# Mutating a minibinder against a gamma-glutamylcyclotransferase family protein

The target was a gamma-glutamylcyclotransferase family protein from Alcanivoracaceae.

Target sequence: MAFHRVFVYGTLLAGEANHHWLRGAPCLGAWRTPACYRLFSLGAYPVLVPGGRYAVEGEMYRVDEAGLALLDRLEDYPVDYLRRQLRTPFGPAWVYYQKQPPQGGRLLPHGNWRRVRARPTVGEPQ

Starting binder sequence: MNEELRKLIKKYARKLLRYLESLDVDEELREEYSREGAGGELFEEDSRLWEVYQRISKAIAESKNDEVLEANAKLWKLIRRYVREKREEEKQ

Structure prediction before any mutation:
Amino acid sequence: MAFHRVFVYGTLLAGEANHHWLRGAPCLGAWRTPACYRLFSLGAYPVLVPGGRYAVEGEMYRVDEAGLALLDRLEDYPVDYLRRQLRTPFGPAWVYYQKQPPQGGRLLPHGNWRRVRARPTVGEPQ
Amino acid sequence: MNEELRKLIKKYARKLLRYLESLDVDEELREEYSREGAGGELFEEDSRLWEVYQRISKAIAESKNDEVLEANAKLWKLIRRYVREKREEEKQ
């Protein structure tokens, strides 16, 4: 059976709104990317964009083919998000990303979605 | 743009709500839908949008019904589009 690694950094993180879409896939560990990305918040969800000088905090999961197909549906790949492979200490892994900064996105220089995850109104920490 | 998108959001939310009537799920959410006419006012505020999506998605996360899973994914896609379009309007 073929397995994939997926690096997640937003609503799929443990404790976040869409985590259950991973359907119990094993977490391989936390990881911080090299400082060559940008993470933007739209309030309800983040968008990773390659390029820039920031690292992004996230978690690595192992999914089978059905699991990857489910995540593709959730992220509306390849329309809303694209995916590419990264070299990681866990081996090659997929990450969902967009090519351009999202309109109205707020850059998160610390690269950590959990610090700022949505209150879609006035920003109180959660 | 917004009215057609809101109608689509209500369509998929109503589909998921009808499915939830067959499950042991959040009764408070179901009662709210009934009072407001099948989710007519459900997505009026962004803060309510995240809360309601999270509760619905969690309630059906273990579902094996492909039609329900597809409807939920489409709802999330529409919510993302709504958020993007709202932020674009705020910049104009």
């Amino acid at each position: 059976m073929a397995f994939h690694r997926v690096f997640v950094y937003g609503t799929l993180l443990a404790g976040e709104a869409n985590h259950h879409w991973l359907r119990g896939a094993p977490c391989l560990g936390a990881w911080r990317t090299p400082a060559c990305y940008r993470l933007f918040s739209l309030g309800a969800y983040p968008v990773l964009v390659p390029g820039g000088r920031y690292a992004v905090e996230g978690e690595m999961y192992r999914v089978d083919e059905a699991g990857l197909a489910l995540l593709d549906r959730l992220e509306d790949y390849p329309v809303d998000y694209l995916r590419r492979q990264l070299r990681t200490p866990f081996g090659p892994a997929w990450v969902y990303y967009q090519k351009q900064p999202p309109q109205g996105g707020r850059l998160l220089p610390h690269g950590n979605w959990r610090r700022v995850r949505a209150r879609p109104t006035v920003g109180e920490p959660q | 743009m917004n009215e057609e998108l809101r109608k689509l959001i209500k369509k998929y939310a109503r589909k998921l709500l009808r499915y939830l009537e067959s499950l042991d799920v959040d009764e408070e959410l179901r009662e709210e839908y009934s009072r407001e006419g099948a989710g007519g006012e459900l997505f009026e505020e962004d803060s309510r949008l995240w809360e309601v999506y999270q509760r619905i998605s969690k309630a059906i996360a273990e579902s094996k019904n492909d039609e329900v899973l597809e409807a939920n994914a489409k709802l999330w896609k529409l919510i993302r589009r709504y958020v993007r379009e709202k932020r674009e309007e705020e910049k104009q």

All structures and rankings here were computed predictions, not laboratory measurements.

## Tyr53Leu/Trp76Leu/Arg87Tyr

In the starting binder, the first reference, Tyr53 hydrogen-bonded to target Asn18. Trp76 lay against target Thr11, Tyr45 and Leu74, and Arg87 against target Leu42 and Gly104.

The mutant ranked far lower and could not be placed reliably on the target. Shrinking two aromatic side chains may have cost packing, but no mutation was tested alone.

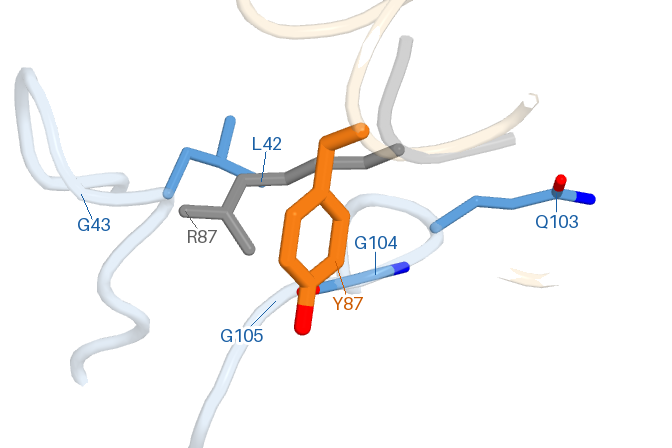
Arg87Tyr, with the old side chain gray, the new one orange, and target residues including Leu42 and Gly104 blue. These views use one predicted model apiece and draw its polar contacts as dashes; the description keeps to bonds found in a majority of the models.

## Leu69Ala/Glu70His/Arg84Ile

Leu69 grazed target Trp21 and Arg23, while Glu70 and Arg84 formed salt bridges with target Arg73 and Asp80, respectively.

This combination ranked far worse, with no dependable binding geometry. Removing two charge pairs at once was a plausible cause.

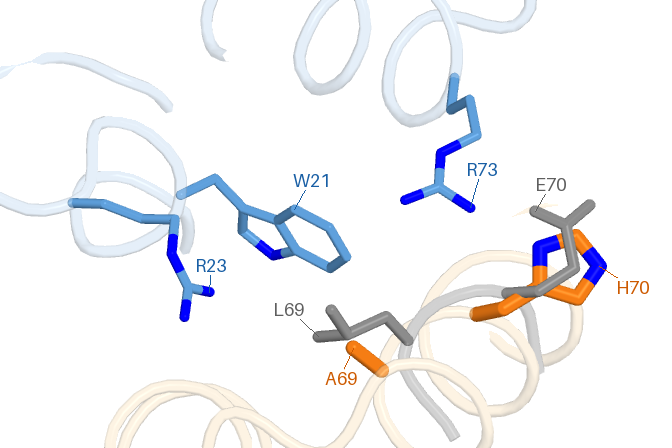
Glu70His and Leu69Ala, overlaid on the reference pose, with target Trp21, Arg23 and Arg73.

## Ser47Phe/Glu62Leu/Arg84Gly

Ser47 and Glu62 made marginal contact with target Thr121 and Arg23, respectively, and Arg84 paired with target Asp80.

The mutant ranked lower, and its placement was uncertain. Glycine removed a charge and may also have loosened the helix.

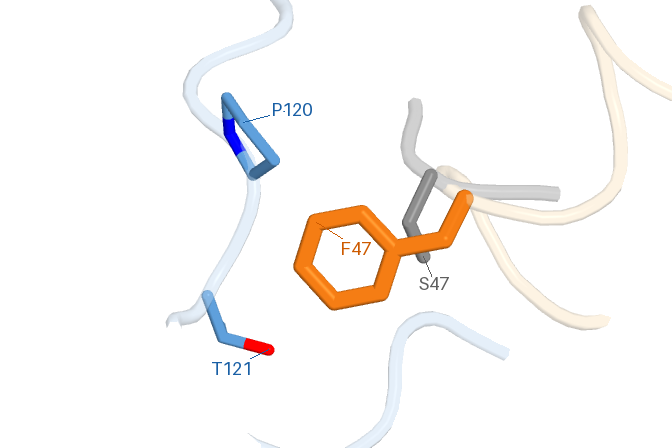
Ser47Phe beside target Pro120 and Thr121.

## Arg80Leu/Glu88Gln

Arg80 formed salt bridges with target Glu75 and Asp80, hydrogen-bonded to the target backbone, and packed against target Tyr45 and Tyr81. Glu88 touched target Gln103.

The pair ranked far below the reference, and no trustworthy complex emerged. Leucine's inability to keep arginine's polar contacts offered a likely explanation, although Glu88Gln may have contributed.

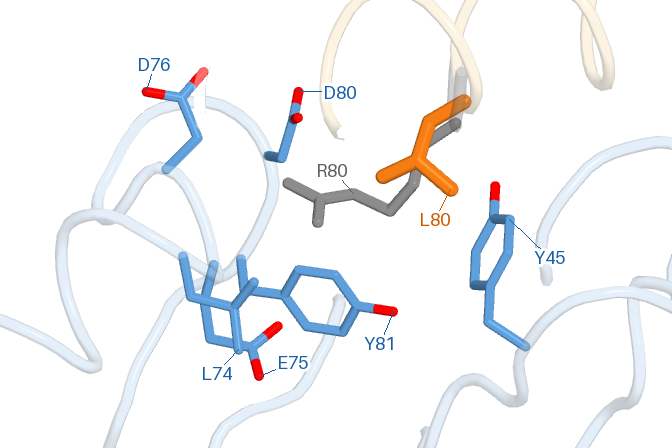
Arg80Leu among target Tyr45, Leu74, Glu75 and Asp80.

## Ala61Glu/Arg87Asp

Ala61 sat against target His20, its backbone hydrogen-bonded to target Arg23. Arg87 hydrogen-bonded to the backbone of target Leu42.

The result ranked far worse and lacked a well-defined pose. Glutamate may have crowded the alanine's site, and aspartate was probably too short and polar to replace arginine's packing.

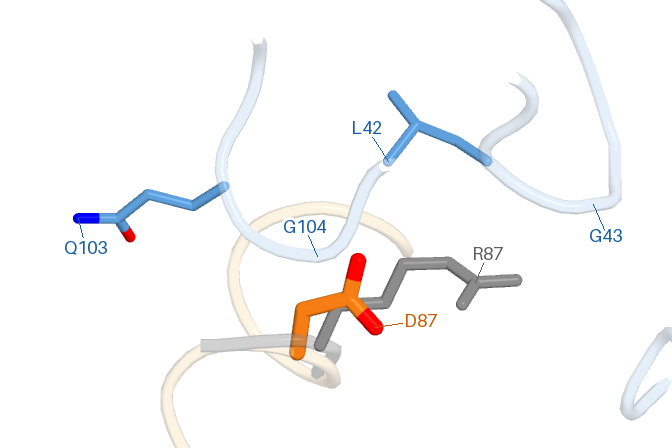
Arg87Asp near target Leu42, Gln103 and Gly104.

## Leu69Glu/Ala73Thr

Leu69 only brushed target Trp21 and Arg23, and the binder's Ala73 scarcely reached target Trp21, Arg73 and Leu74.

This mutant ranked far lower, with its position on the target unresolved. Charged and polar groups may have been poor partners for the tryptophan and leucine there.

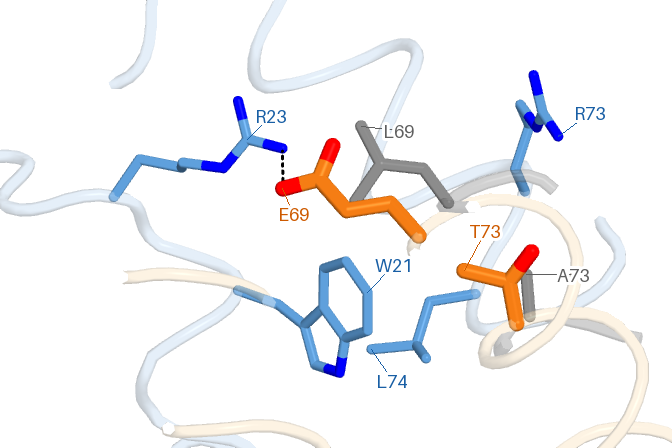
Leu69Glu and Ala73Thr with target Trp21, Arg23, Arg73 and Leu74.

## Leu69Ile/Ala73Phe

The same two binder residues, both in light contact with target Trp21, became isoleucine and phenylalanine.

The mutant ranked far higher and became the reference. Ile69 packed against target Trp21, while Phe73 contacted target Trp21, Leu70, Arg73 and Leu74. The binder's Ala61 also reached target Trp21, although Arg80 lost contacts with target Glu75 and Tyr81. The phenyl ring probably filled a largely hydrophobic space that alanine had left open, but the gain belonged to the pair. Positions that fare badly with one chemistry can thus be worth revisiting with another.

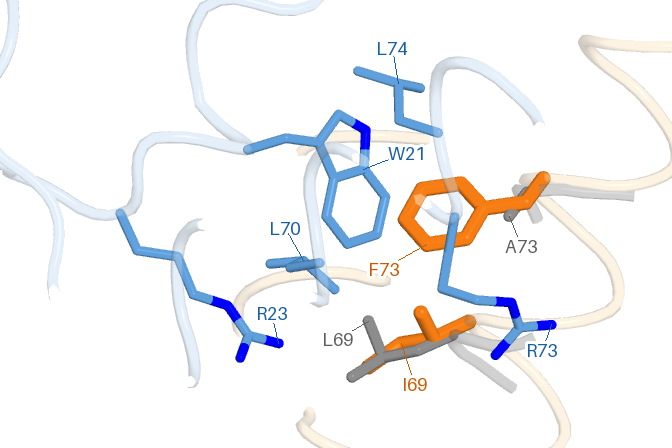
Ala73Phe and Leu69Ile with target Trp21, Leu70, Arg73 and Leu74.

## Trp50Met/Ala59Lys/Arg87Leu

Trp50 rested on target Ala44, and Arg87 on target Leu42 and Gly104. Ala59 had no persistent contact.

Ranking higher, this mutant became the reference, adding its three mutations to Leu69Ile/Ala73Phe. Met50 touched target Val122 as well as Ala44, Leu87 kept the arginine's packing partners, and Lys59 found no steady partner. The binder's Tyr53 regained its original hydrogen bond to target Asn18, while Arg80 lost a backbone hydrogen bond to target Tyr45. Flexible methionine and nonpolar leucine may have suited these hydrophobic loop residues, though their contributions were not separated.

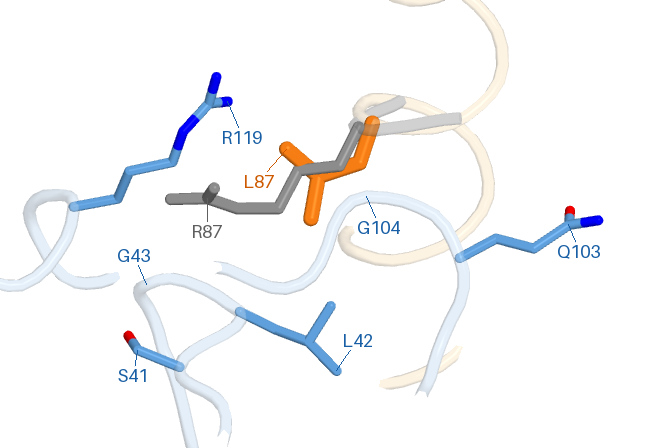
Arg87Leu beside target Leu42, Gln103 and Gly104.

## Glu36Arg/Asp46Phe/Asp66Glu

None of these three acidic binder residues touched the target consistently.

The ranking hardly moved, so the reference stayed. Phe46 met target Ala44, and Glu66 formed a salt bridge with target Arg73. Both partners were already engaged by the binder, which may explain why extra contacts brought no net gain.

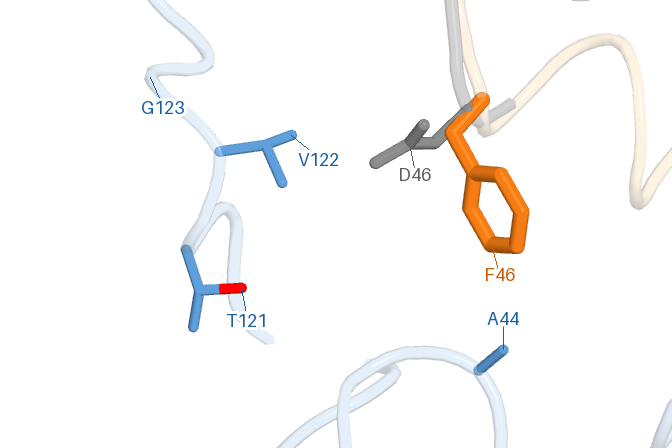
Asp46Phe near target Ala44, Thr121 and Val122.

## Ser47Leu/Arg84Ala

Ser47 skimmed target Thr121 and Val122. Arg84 by now made only faint contact with target Tyr45 and Asp80.

The mutant ranked about level with the reference and was not kept. Leu47 grazed target Ala118, Ala84 grazed target Tyr45, and the binder's Val83 shifted from target Leu42 and Tyr45 to Ala44. Both mutated positions appeared peripheral in this design.

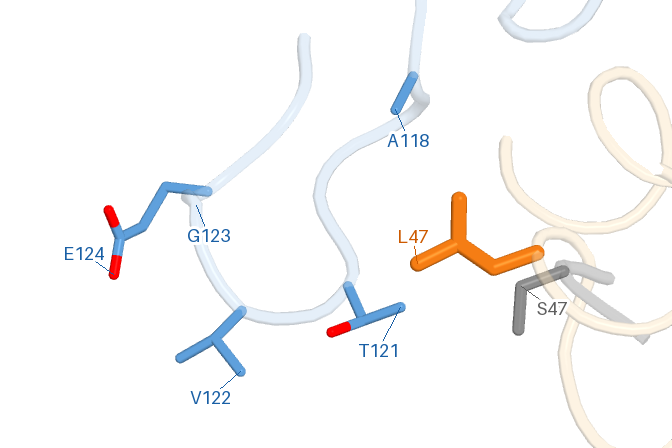
Ser47Leu with target Ala118, Thr121 and Val122.

## Arg80Asn/Glu90Asp

Arg80 lay against target Tyr45, hydrogen-bonded to the backbone of target Leu74, and formed a salt bridge with target Asp80. Glu90 had no lasting contact.

This pair ranked lower. Asn80 retained only the packing on target Tyr45, and Leu87 lost target Gly104. Short, neutral asparagine apparently could not replace arginine's reach and charge.

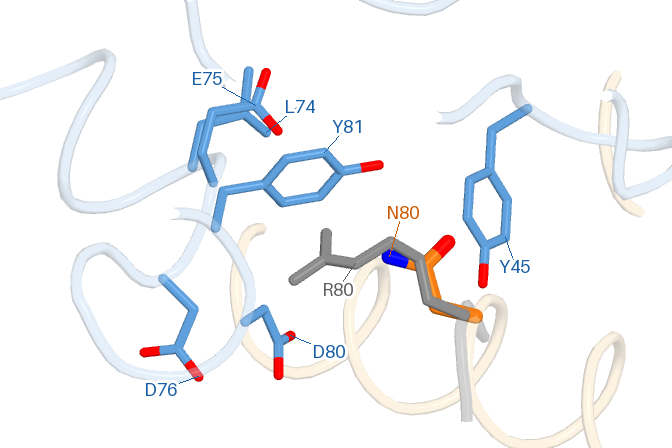
Arg80Asn among target Tyr45, Leu74 and Asp80.

## Asp46Glu/Arg80Pro

Asp46 had no regular partner, whereas Arg80 engaged target Tyr45, Leu74 and Asp80.

The mutant ranked far worse. Glu46 brushed target Ala44, and Pro80 sat on target Ala44 and Tyr45 without arginine's polar bonds. The binder's Val83 and Leu87 both lost target Leu42, suggesting that proline also disturbed their helix.

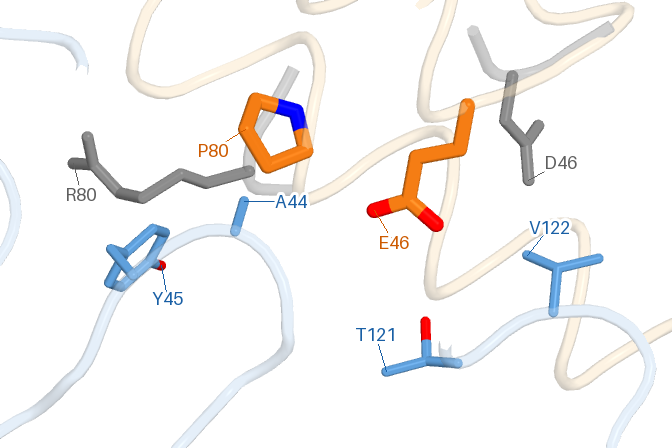
Arg80Pro and Asp46Glu near target Ala44 and Tyr45, with the reference overlaid on the mutant's pose.

## Leu49Tyr/Arg80Glu

Leu49 made no stable target contact. The second mutation reversed the charge of Arg80, the partner of target Asp80.

Together they ranked far lower. Tyr49 found no partner, and Glu80 kept only target Tyr45. Farther away, Met50 lost target Ala44 and Tyr53 lost target Asn18. Repulsion from the target's acidic loop may have shifted the binder.

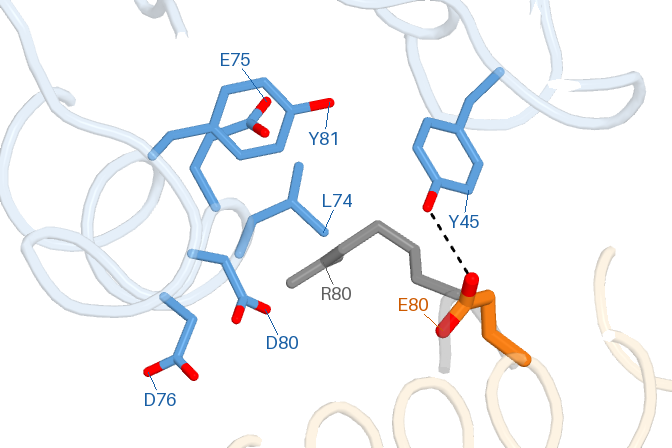
Arg80Glu with target Tyr45, Glu75, Asp76 and Asp80.

## Arg35Lys/Glu36Arg/Ser47Leu

Arg35 and Glu36 sat in a binder loop without steady target contacts, and Ser47 lightly touched target Thr121 and Val122.

The mutant ranked worse. None of the new side chains engaged the target consistently, and Leu87 lost target Gly104. These small changes did not clearly explain the drop.

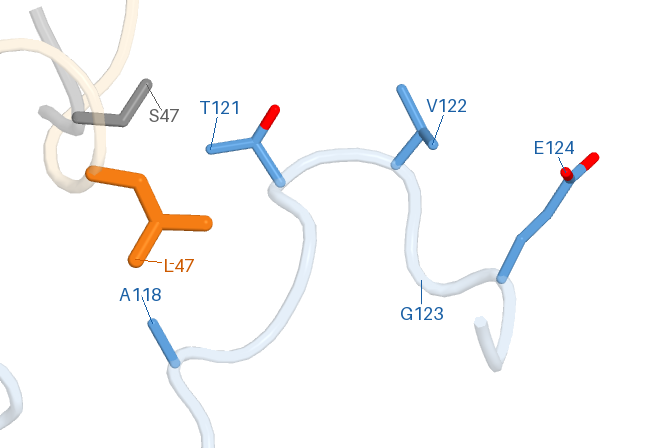
Ser47Leu alongside target Ala118, Thr121 and Val122.

## Lys58Arg/Glu90Gln

Lys58 leaned on target His20, while Glu90 had no regular partner.

The ranking was essentially unchanged, and the reference was retained. Arg58 kept the packing and added a backbone hydrogen bond with target His20. The two long, positive side chains seemed interchangeable here.

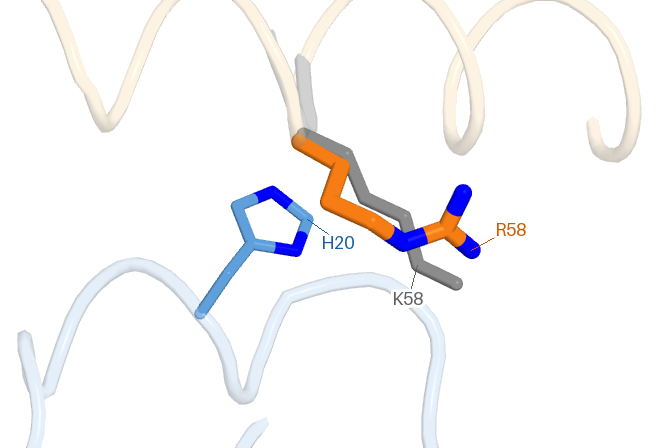
Lys58Arg beside target His20.

## Gln54Ile/Lys91Arg

Gln54 packed against target Ala17, and Lys91 just reached target Gly104.

This mutant ranked about the same and was not carried forward. Ile54 still covered target Ala17, and Arg91 settled against target Gly104. Such small target residues probably offered little extra surface to bury.

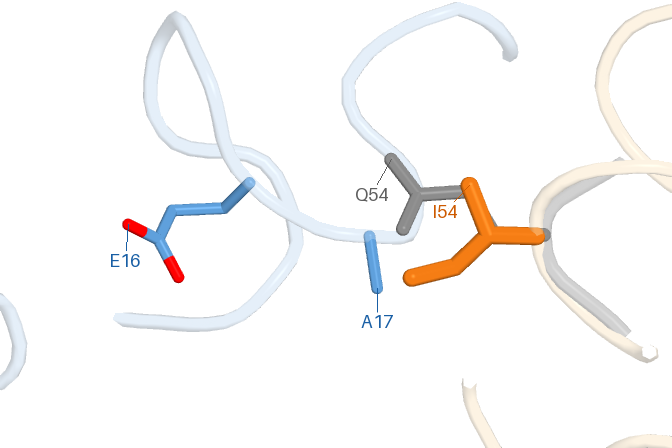
Gln54Ile next to target Glu16 and Ala17.

## The final design and what the target favored

The best design was Trp50Met/Ala59Lys/Leu69Ile/Ala73Phe/Arg87Leu. It ranked far higher than the start, and its interface was predicted with confidence.

Final binder sequence: MNEELRKLIKKYARKLLRYLESLDVDEELREEYSREGAGGELFEEDSRLMEVYQRISKKIAESKNDEVIEANFKLWKLIRRYVREKLEEEKQ

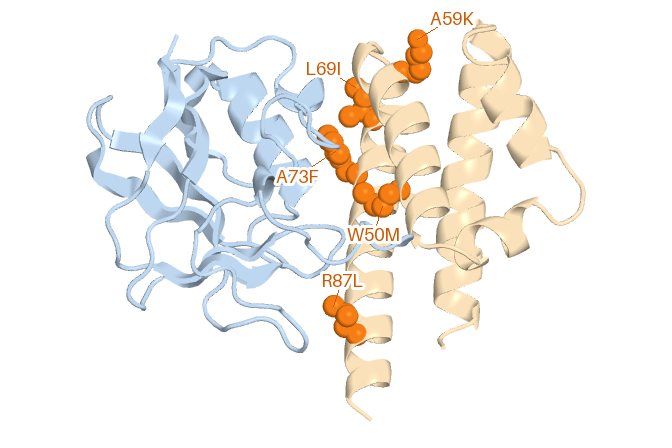
The final complex, with the target pale blue, the binder pale orange, and the mutated side chains as orange spheres.

The predictions favored hydrophobic coverage of target Trp21, Leu70 and Leu74, supplied by an aromatic ring at binder position 73 together with isoleucine at 69. They also favored a long, positive side chain at binder position 80, facing the acidic loop: every mutant that replaced this arginine ranked lower, though each carried a second mutation. Nonpolar Met50, Val83 and Leu87 on the binder covered the target loop containing Leu42, Ala44 and Tyr45.

The best design also kept the aromatic Tyr53 and Trp76, a small Ala61, hydrogen bonds from Ser57 to target His20 and Trp21, and salt bridges from Glu70 and Lys77 to target Arg73 and Asp76. None of these was tested individually.

The predictions argued against polar replacements at binder positions 69 and 73 together, acidic ones at 61 and 87 together, and leucine, asparagine, proline or glutamate at 80. Mutants that merely added contacts around the rim ranked no higher.